# Minibinder edits against an Amphi-Trp domain-containing protein

The target was an Amphi-Trp domain-containing protein from a SAR202 cluster bacterium.

Target sequence: MNTSDSNEKSKVDSEFQKYSLVGSPFKDQLKELDRLIEKTKSGTNIQIETDQENLIAIAPMKAMQGKLKCSISKSETNNWLLKLKIN

Starting binder sequence: NSEEEEEEEEEEEELLMEFLIELMLALMSNPDSFEKVLKRAKAILSPESYKKMLKLFIIVMESVEPEDPEVRERKRKSKDEVKKLLDKISQ

Structure prediction before any mutation:
């Protein structure tokens, strides 16, 4: 059975899967960032909303280590938006 | 004593990474502290680790694209300052 961890040959380009970590404790957000970085390395573009400035400070280093690009901006709710993609 | 040296190198690497994170935080949110973090890192890290931290900062900056124009300008200025520090140290 190859439904959830399938060997699918292609994936949808150009769309960001959106996640919100707002309200979670920083340590939980950091753990989730690590998981989402691994997911980005598999070819999924990821957008993360966070209320934690410290997460935004750490993300560039983790992106560099994973050979990813990250884009940082403010969301409409005045939180941070972090976009991850393969470079 | 090779074992003791490895523990000291791991501790130095962790401290280097903590200073690098502090530089990133200063860049994003508290630009007045950027110079203070650099000064502390220079005082605490070995010269080799300080130089490594500066090199990593440049590399990390190549991976981040701030969308806020004010942060973009701070990124540019900070990269230039760090490059000048690296040139001075390397010569």
């Amino acid at each position: 059975m190859n439904t959830s961890d399938s060997n699918e040959k292609s994936k949808v380009d150009s769309e960001f899967q959106k996640y919100s970590l707002v309200g979670s404790p920083f340590k939980d957000q950091l753990k989730e960032l690590d998981r989402l970085i691994e997911k980005t390395k598999s070819g999924t573009n990821i957008q993360i909303e966070t209320d934690q400035e410290n997460l935004i400070a750490i993300a560039p280093m983790k992106a560099m280590q994973g050979k990813l690009k990250c884009s940082i901006s403010k969301s409409e709710t005045n939180n941070w938006l972090l976009k991850l993609k393969i470079n | 004593n090779s074992e003791e040296e490895e523990e000291e190198e791991e501790e130095e690497e962790e401290l280097l990474m903590e200073f690098l994170i502090e530089l990133m935080l200063a860049l994003m949110s508290n630009p007045d502290s950027f110079e203070k973090v650099l000064k502390r890192a220079k005082a605490i890290l070995s010269p080799e680790s300080y130089k490594k931290m500066l090199k990593l900062f440049i590399i990390v900056m190549e991976s981040v694209e701030p969308e806020d124009p004010e942060v973009r300008e701070r990124k540019r200025k900070s990269k230039d300052e760090v490059k000048k520090l690296l040139d001075k140290i390397s010569q």

All structures and binding effects described here, however plausible, were computed rather than measured.

## 1. p.Ile21Val and p.Ser63Lys

The binder edits p.Ile21Val (helix 1) and p.Ser63Lys (helix 3) greatly reduced predicted binding, so the starting design remained the current lead. Ile21 had rested against target Ile58 and Met61, while Ser63 had touched target Met64 and made a backbone hydrogen bond with target Cys70. The candidate could not be placed reliably. Either shortening a hydrophobic contact or introducing a long, charged side chain may have been responsible.

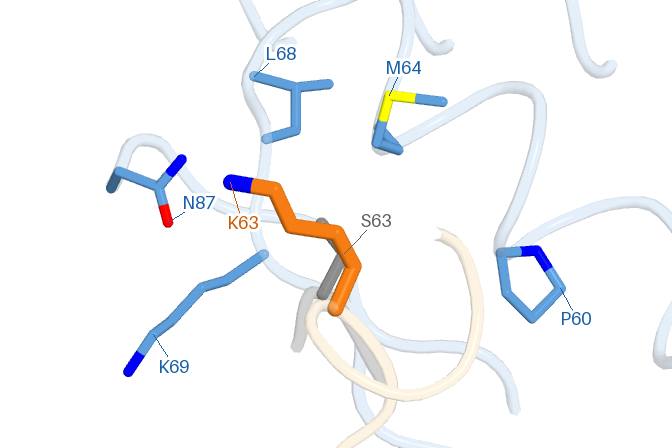
Binder p.Ser63Lys near target Pro60, Met64 and Lys69, with the old side chain in gray, the new one in orange and target residues in blue. In every panel, a dashed line is a polar contact in that particular model; only those that persist from model to model count as bonds in the text.

## 2. p.Ile59Glu

With p.Ile59Glu in binder helix 3, predicted binding was improved, and this candidate became the current lead. Glutamate kept isoleucine's contact with target Met64, suggesting that the position did not need a wholly hydrophobic residue. Elsewhere, binder Glu67 lost its packing against target Ile72 and its hydrogen bond to target Ser73. The contacts did not explain the gain.

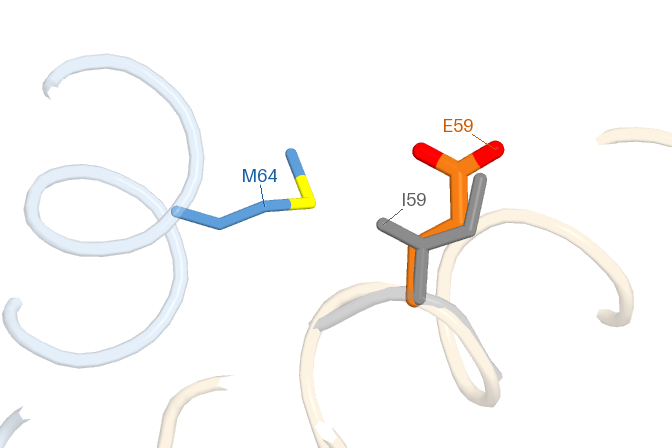
Binder p.Ile59Glu beside target Met64.

## 3. p.Leu56Trp and p.Glu62Gln

Predicted binding was reduced by p.Leu56Trp and p.Glu62Gln, both in binder helix 3, and neither was kept. Tryptophan lay against target Met64, which leucine had only grazed, but Gln62 lost the backbone hydrogen bond that Glu62 had made to target Lys69. That loss, or a poor fit of the bulky ring, may have outweighed the added packing.

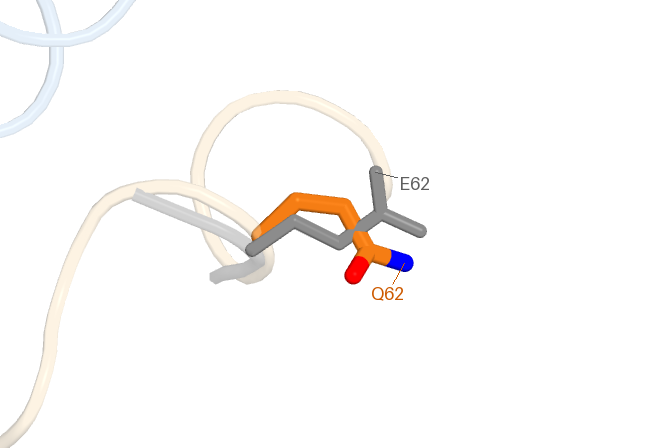
Binder p.Glu62Gln, with no target residue close enough to be drawn.

## 4. p.Val60Ile and p.Glu62Val

Combining p.Val60Ile and p.Glu62Val in binder helix 3 reduced predicted binding, and the current lead was retained. Val60 had sat against target Pro60, Met61 and Met64, whereas isoleucine, despite being larger, contacted only the first two. Val62 also gave up the hydrogen bond to target Lys69. Either loss could have contributed.

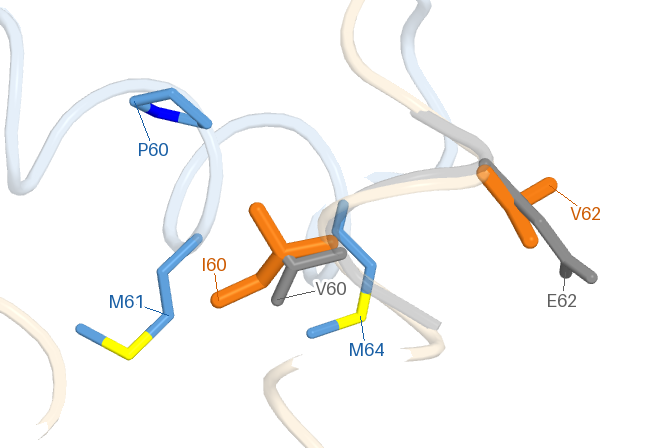
Binder p.Val60Ile and p.Glu62Val with target Pro60, Met61 and Met64.

## 5. p.Leu25Val and p.Val60Ile

The candidate carrying p.Leu25Val (binder helix 1) and p.Val60Ile (helix 3) showed greatly reduced predicted binding and was discarded. Leu25 had covered target Glu53 and Ala57, and Val60 the patch around target Met61, but no dependable binding mode remained. Because p.Val60Ile had accompanied a milder loss in candidate 4, the shorter side chain at position 25 plausibly added to the damage.

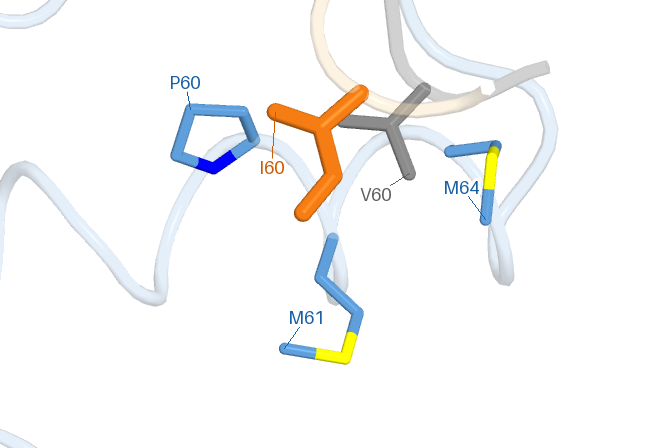
Binder p.Val60Ile near target Pro60, Met61 and Met64.

## 6. p.Met24Leu

On its own, p.Met24Leu in binder helix 1 sharply reduced predicted binding, and methionine was retained. Both residues lay against target Ala57, so the contacts offered no explanation. The two are similarly hydrophobic, but leucine's branched shape may have fitted less well than methionine's slender, flexible chain.

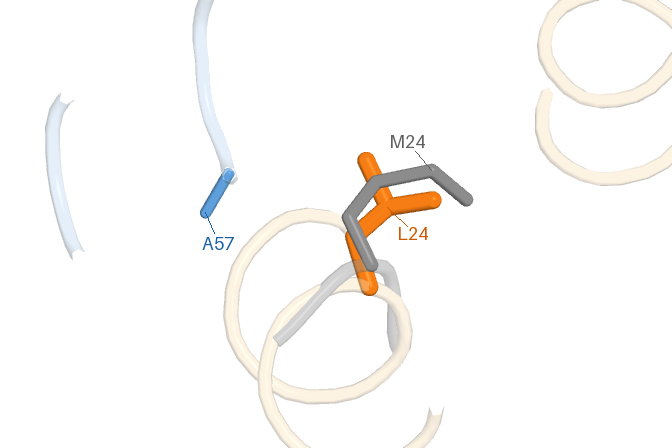
Binder p.Met24Leu beside target Ala57.

## 7. p.Glu12Gln and p.Met28Leu

Together, p.Glu12Gln and p.Met28Leu in binder helix 1 improved predicted binding, and both entered the current lead. Position 12 had no stable target contact before or after. Met28 had met target Ile72, whereas leucine settled against target Ile56 and Trp80, a hydrophobic pair from a helix and a strand. Binder Glu67 lost its packing on target Ser71. The new leucine contacts were a plausible source of the gain, although neither edit was tested alone.

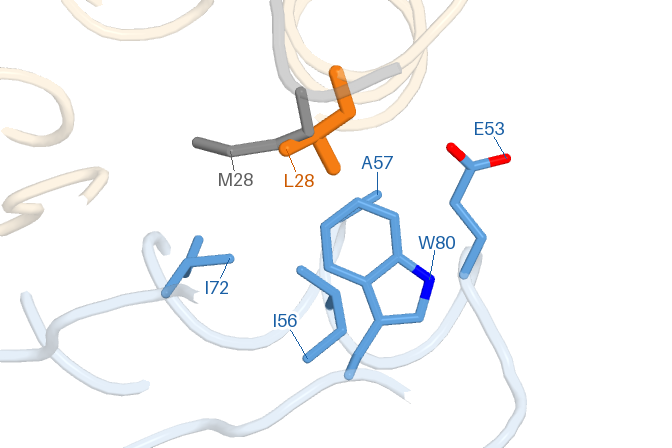
Binder p.Met28Leu among target Glu53, Ile56, Ala57, Ile72 and Trp80.

## 8. p.Leu25Tyr and p.Ser63Asn

For p.Leu25Tyr (binder helix 1) with p.Ser63Asn (helix 3), predicted binding was greatly reduced, and the pair was dropped. Tyrosine kept leucine's contact with target Glu53 but lost that with target Ala57. Asn63 preserved both the packing on target Met64 and the backbone bond to target Cys70. The visible change thus lay at position 25, where a ring may have fitted poorly, though a cost from asparagine could not be excluded.

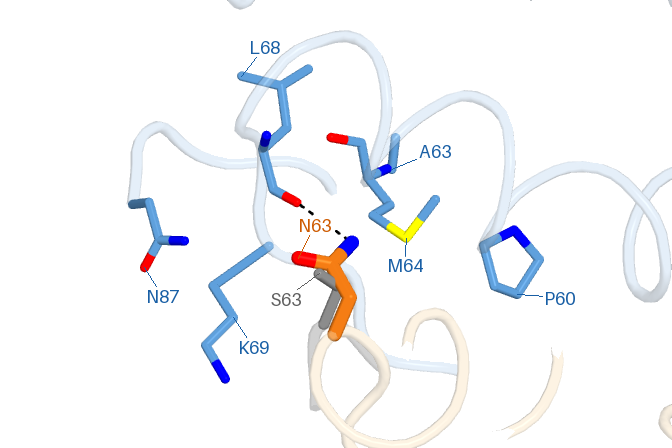
Binder p.Ser63Asn near target Pro60, Ala63, Met64 and Lys69.

## 9. p.Met24Ala

Predicted binding was greatly reduced by p.Met24Ala in binder helix 1, and the edit was not kept. In the current lead, Met24 spanned target Ala57 and Pro60; with alanine, the binder had no reliable placement. A methyl group probably could not fill this space. Together with the leucine result, this suggested that both reach and shape mattered.

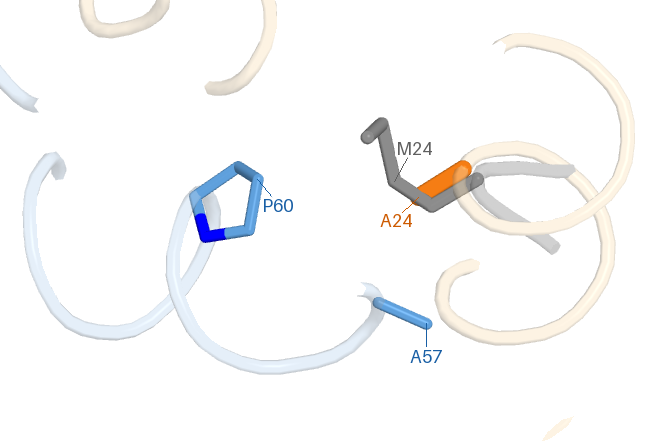
Binder p.Met24Ala near target Ala57 and Pro60.

## 10. p.Leu28Gly

The edit p.Leu28Gly in binder helix 1 severely reduced predicted binding, leaving the current lead in place. Leucine had rested on target Ile56 and Trp80, and without it the complex could not be modelled with confidence. Glycine offers no side chain to cover these hydrophobic residues and may also have loosened the end of the helix.

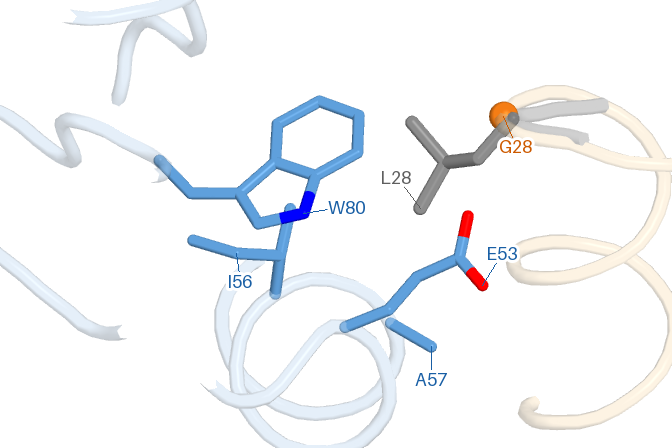
Binder p.Leu28Gly, superposed on the earlier design's pose, with target Glu53, Ile56, Ala57 and Trp80.

## 11. p.Leu20Ile and p.Leu28Tyr

With p.Leu20Ile and p.Leu28Tyr in binder helix 1, predicted binding was reduced, and neither was adopted. Ile20 made fuller contact with target Met61 than leucine had. Tyr28 stayed against target Trp80 but exchanged target Ile56 for Ile72. The ring may have been too large to sit where leucine did, although the effects of the two edits were not separated.

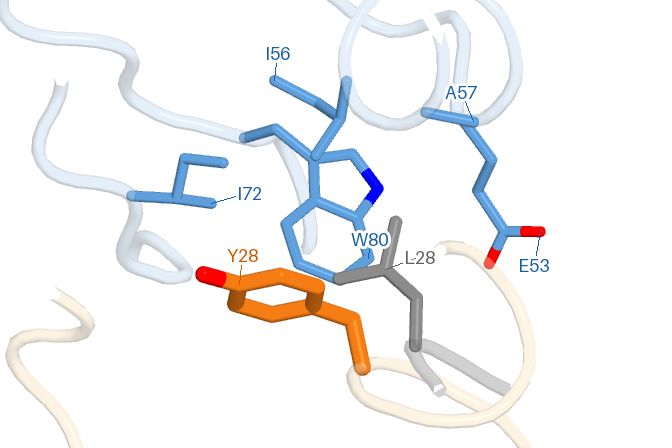
Binder p.Leu28Tyr among target Glu53, Ile56, Ala57, Ile72 and Trp80.

## 12. p.Met24Arg and p.Glu62Asp

Pairing p.Met24Arg (binder helix 1) with p.Glu62Asp (helix 3) greatly reduced predicted binding, and the candidate was set aside. Met24 had covered target Ala57 and Pro60, while Glu62 by then only brushed target Lys69. No trustworthy complex emerged. Arginine was the likelier cause, since it brought a charge to a nonpolar site already sensitive to substitution.

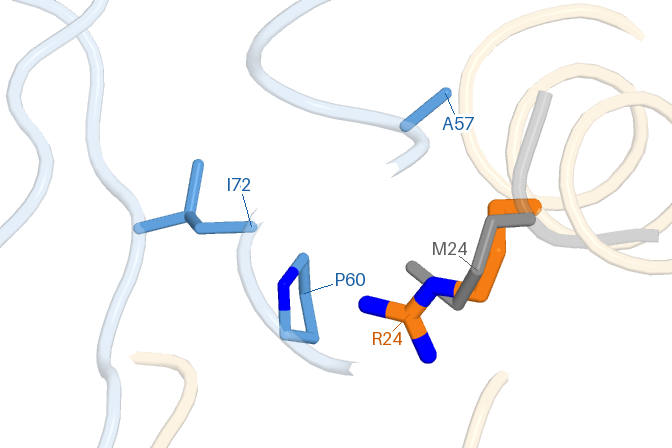
Binder p.Met24Arg near target Ala57, Pro60 and Ile72.

## 13. p.Leu20Phe

The single edit p.Leu20Phe in binder helix 1 improved predicted binding and was carried into the current lead. Leucine had scarcely reached target Met61, but phenylalanine lay against it, and binder Leu56 gained a contact with the same residue. Aromatic rings pair well with methionine, so fuller enclosure of this side chain probably accounted for the gain.

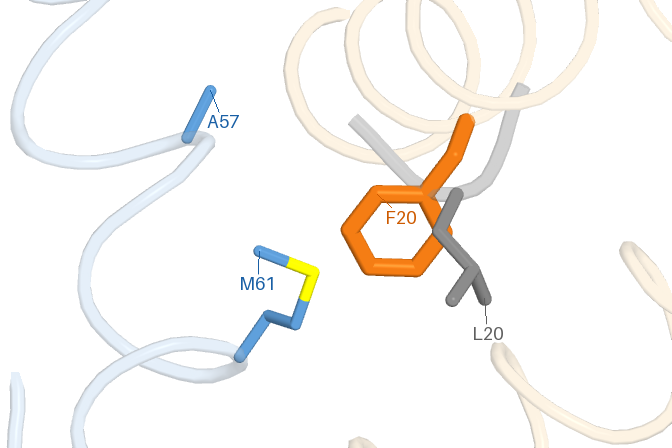
Binder p.Leu20Phe with target Ala57 and Met61.

## 14. p.Glu6Thr and p.Val82Ala

Predicted binding was improved by p.Glu6Thr (binder helix 1) and p.Val82Ala (helix 4), and both joined the current lead. Neither position made lasting contact with the target before or after editing. Binder Glu65 gained packing against target Ser71, but any effect of the edits was presumably indirect, and the contacts did not reveal its origin.

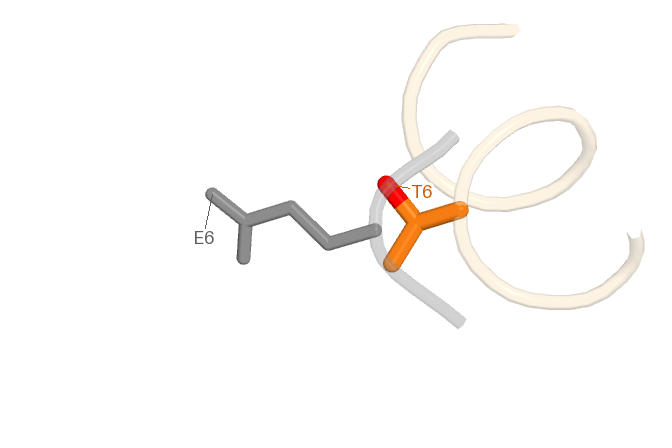
Binder p.Glu6Thr, with no target residue near enough to be shown.

## 15. p.Pro66Ile and p.Glu67Gln

Introducing p.Pro66Ile and p.Glu67Gln into the loop after binder helix 3 improved predicted binding, making this candidate the current lead. Position 66 still only grazed target Ile72. Gln67 kept the backbone hydrogen bond with target Ile72 and the packing on Ser73, while trading a salt bridge with target Lys83 for a hydrogen bond to target Ser71. Binder Met24 lost contact with target Pro60. A neutral amide may have suited this serine-bearing strand, or removing proline may have relaxed the loop.

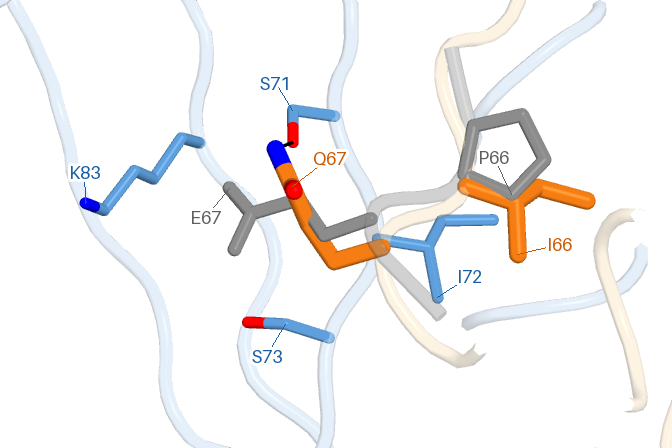
Binder p.Pro66Ile and p.Glu67Gln with target Ser71, Ile72, Ser73 and Lys83.

## 16. p.Leu28Ser

After p.Leu28Ser in binder helix 1, predicted binding was reduced, so leucine stayed. Leu28 had by then contacted target Glu53, Ile56, Ala57 and Trp80, of which serine retained only Trp80. Binder Met24 regained target Pro60, while binder Gln67 lost its hydrogen bond to target Ser71. A small polar residue probably left this largely hydrophobic site underfilled.

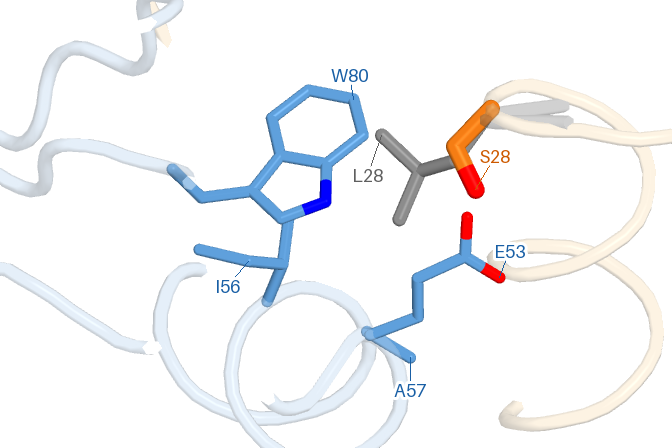
Binder p.Leu28Ser among target Glu53, Ile56, Ala57 and Trp80.

## 17. p.Met24Leu and p.Val60Leu

The combination of p.Met24Leu (binder helix 1) and p.Val60Leu (helix 3) greatly reduced predicted binding and was not retained. Leu24 still met target Ala57, while Leu60 kept target Pro60 and Met64 but lost Met61. Since p.Met24Leu alone had caused a large loss earlier, the cost of p.Val60Leu was uncertain, although like isoleucine it reached fewer target residues than valine.

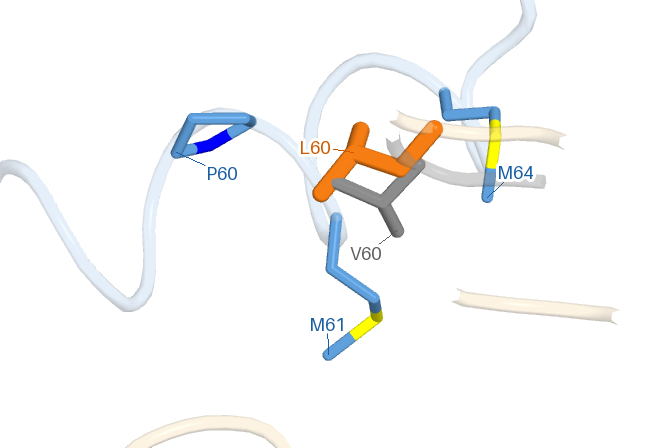
Binder p.Val60Leu near target Pro60, Met61 and Met64.

## 18. p.Leu28Ile and p.Glu65Asp

Predicted binding was essentially unchanged by p.Leu28Ile (binder helix 1) and p.Glu65Asp (the loop after helix 3), and the current lead stood. Isoleucine kept target Ile56, Ala57 and Trp80, losing only Glu53. Asp65 preserved the packing on target Ser71 and the backbone hydrogen bonds with target Cys70 and Ile72, which need no particular side chain. Binder Gln67 lost its bond to target Ser71. Both edits conserved the original chemistry, which probably explained their tolerance.

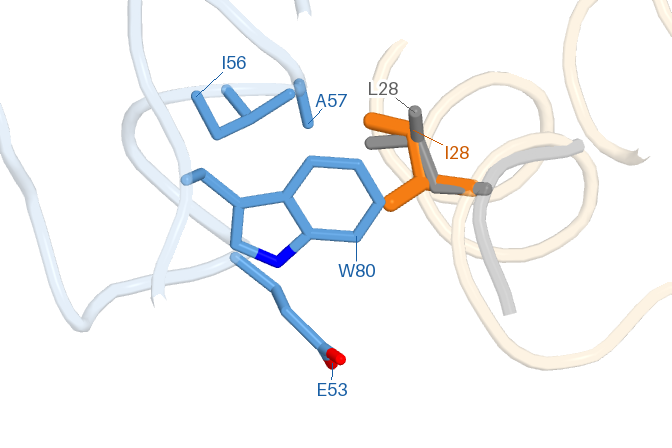
Binder p.Leu28Ile among target Glu53, Ile56, Ala57 and Trp80.

## 19. p.Met17Leu and p.Val64Arg

With p.Met17Leu (binder helix 1) and p.Val64Arg (the loop after helix 3), predicted binding was greatly reduced, and neither was kept. Met17 had touched target Met61, and Val64 had nestled among target Pro60, Cys70 and Ile72. The candidate's position on the target was uncertain. A large, charged arginine in that nonpolar pocket was the more probable cause, but the edits were not tested separately.

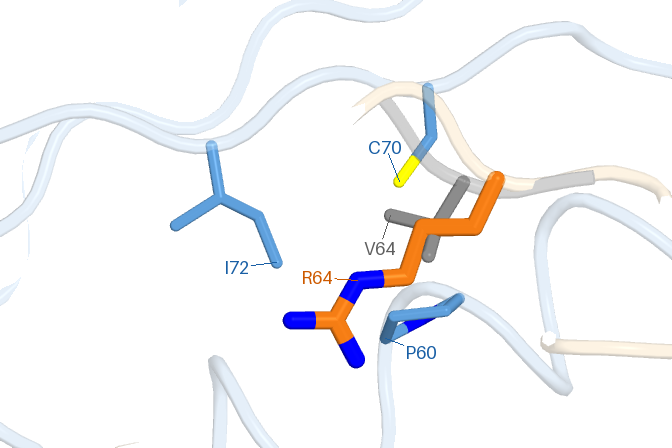
Binder p.Val64Arg near target Pro60, Cys70 and Ile72.

## Final design and target preferences

Candidate 15 was the best overall, with a confidently modelled interface and greatly improved predicted binding relative to the start. It carried p.Glu6Thr, p.Glu12Gln, p.Leu20Phe, p.Met28Leu, p.Ile59Glu, p.Pro66Ile, p.Glu67Gln and p.Val82Ala.

Final binder sequence: NSEEETEEEEEQEELLMEFFIELMLALLSNPDSFEKVLKRAKAILSPESYKKMLKLFIEVMESVEIQDPEVRERKRKSKDEAKKLLDKISQ

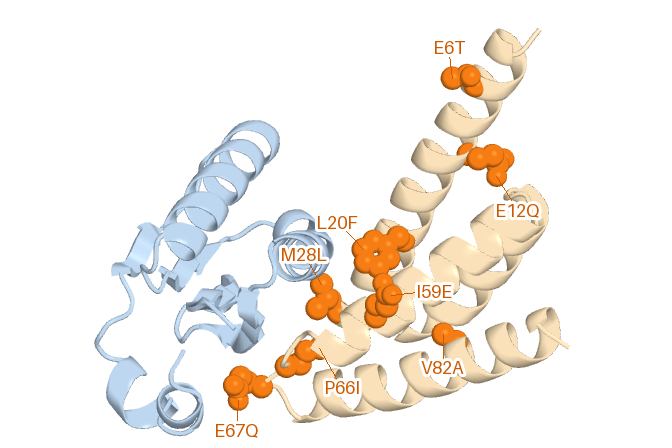
The final complex, with the target in pale blue, the binder in pale orange and side chains that differ from the start as orange spheres.

The predictions favored closely fitted hydrophobic cover over the target's helical surface. Target Met61 was surrounded by binder Met17, Phe20, Leu56 and Val60, with an aromatic ring preferred to leucine at position 20. Binder Met24 and Leu25 covered target Ala57, and position 28 suited a medium-sized aliphatic residue, leucine or isoleucine, against target Ile56 and Trp80. Binder Ser29 hydrogen-bonded to target Glu53, and glutamate was favored over isoleucine at binder position 59, beside target Met64.

Along the target strand from Cys70 to Ser73, the favored arrangement was a binder loop with compact, nonpolar Val64, backbone hydrogen bonds from positions 65 and 67, and a glutamine at 67 reaching target Ser71.

The predictions argued most clearly against replacing binder Met24 or placing glycine or serine at position 28. On the weaker evidence of paired edits, they also disfavored valine or tyrosine at binder position 25, tyrosine at 28, larger residues at 60 and 63, and arginine in the nonpolar sites at 24 and 64.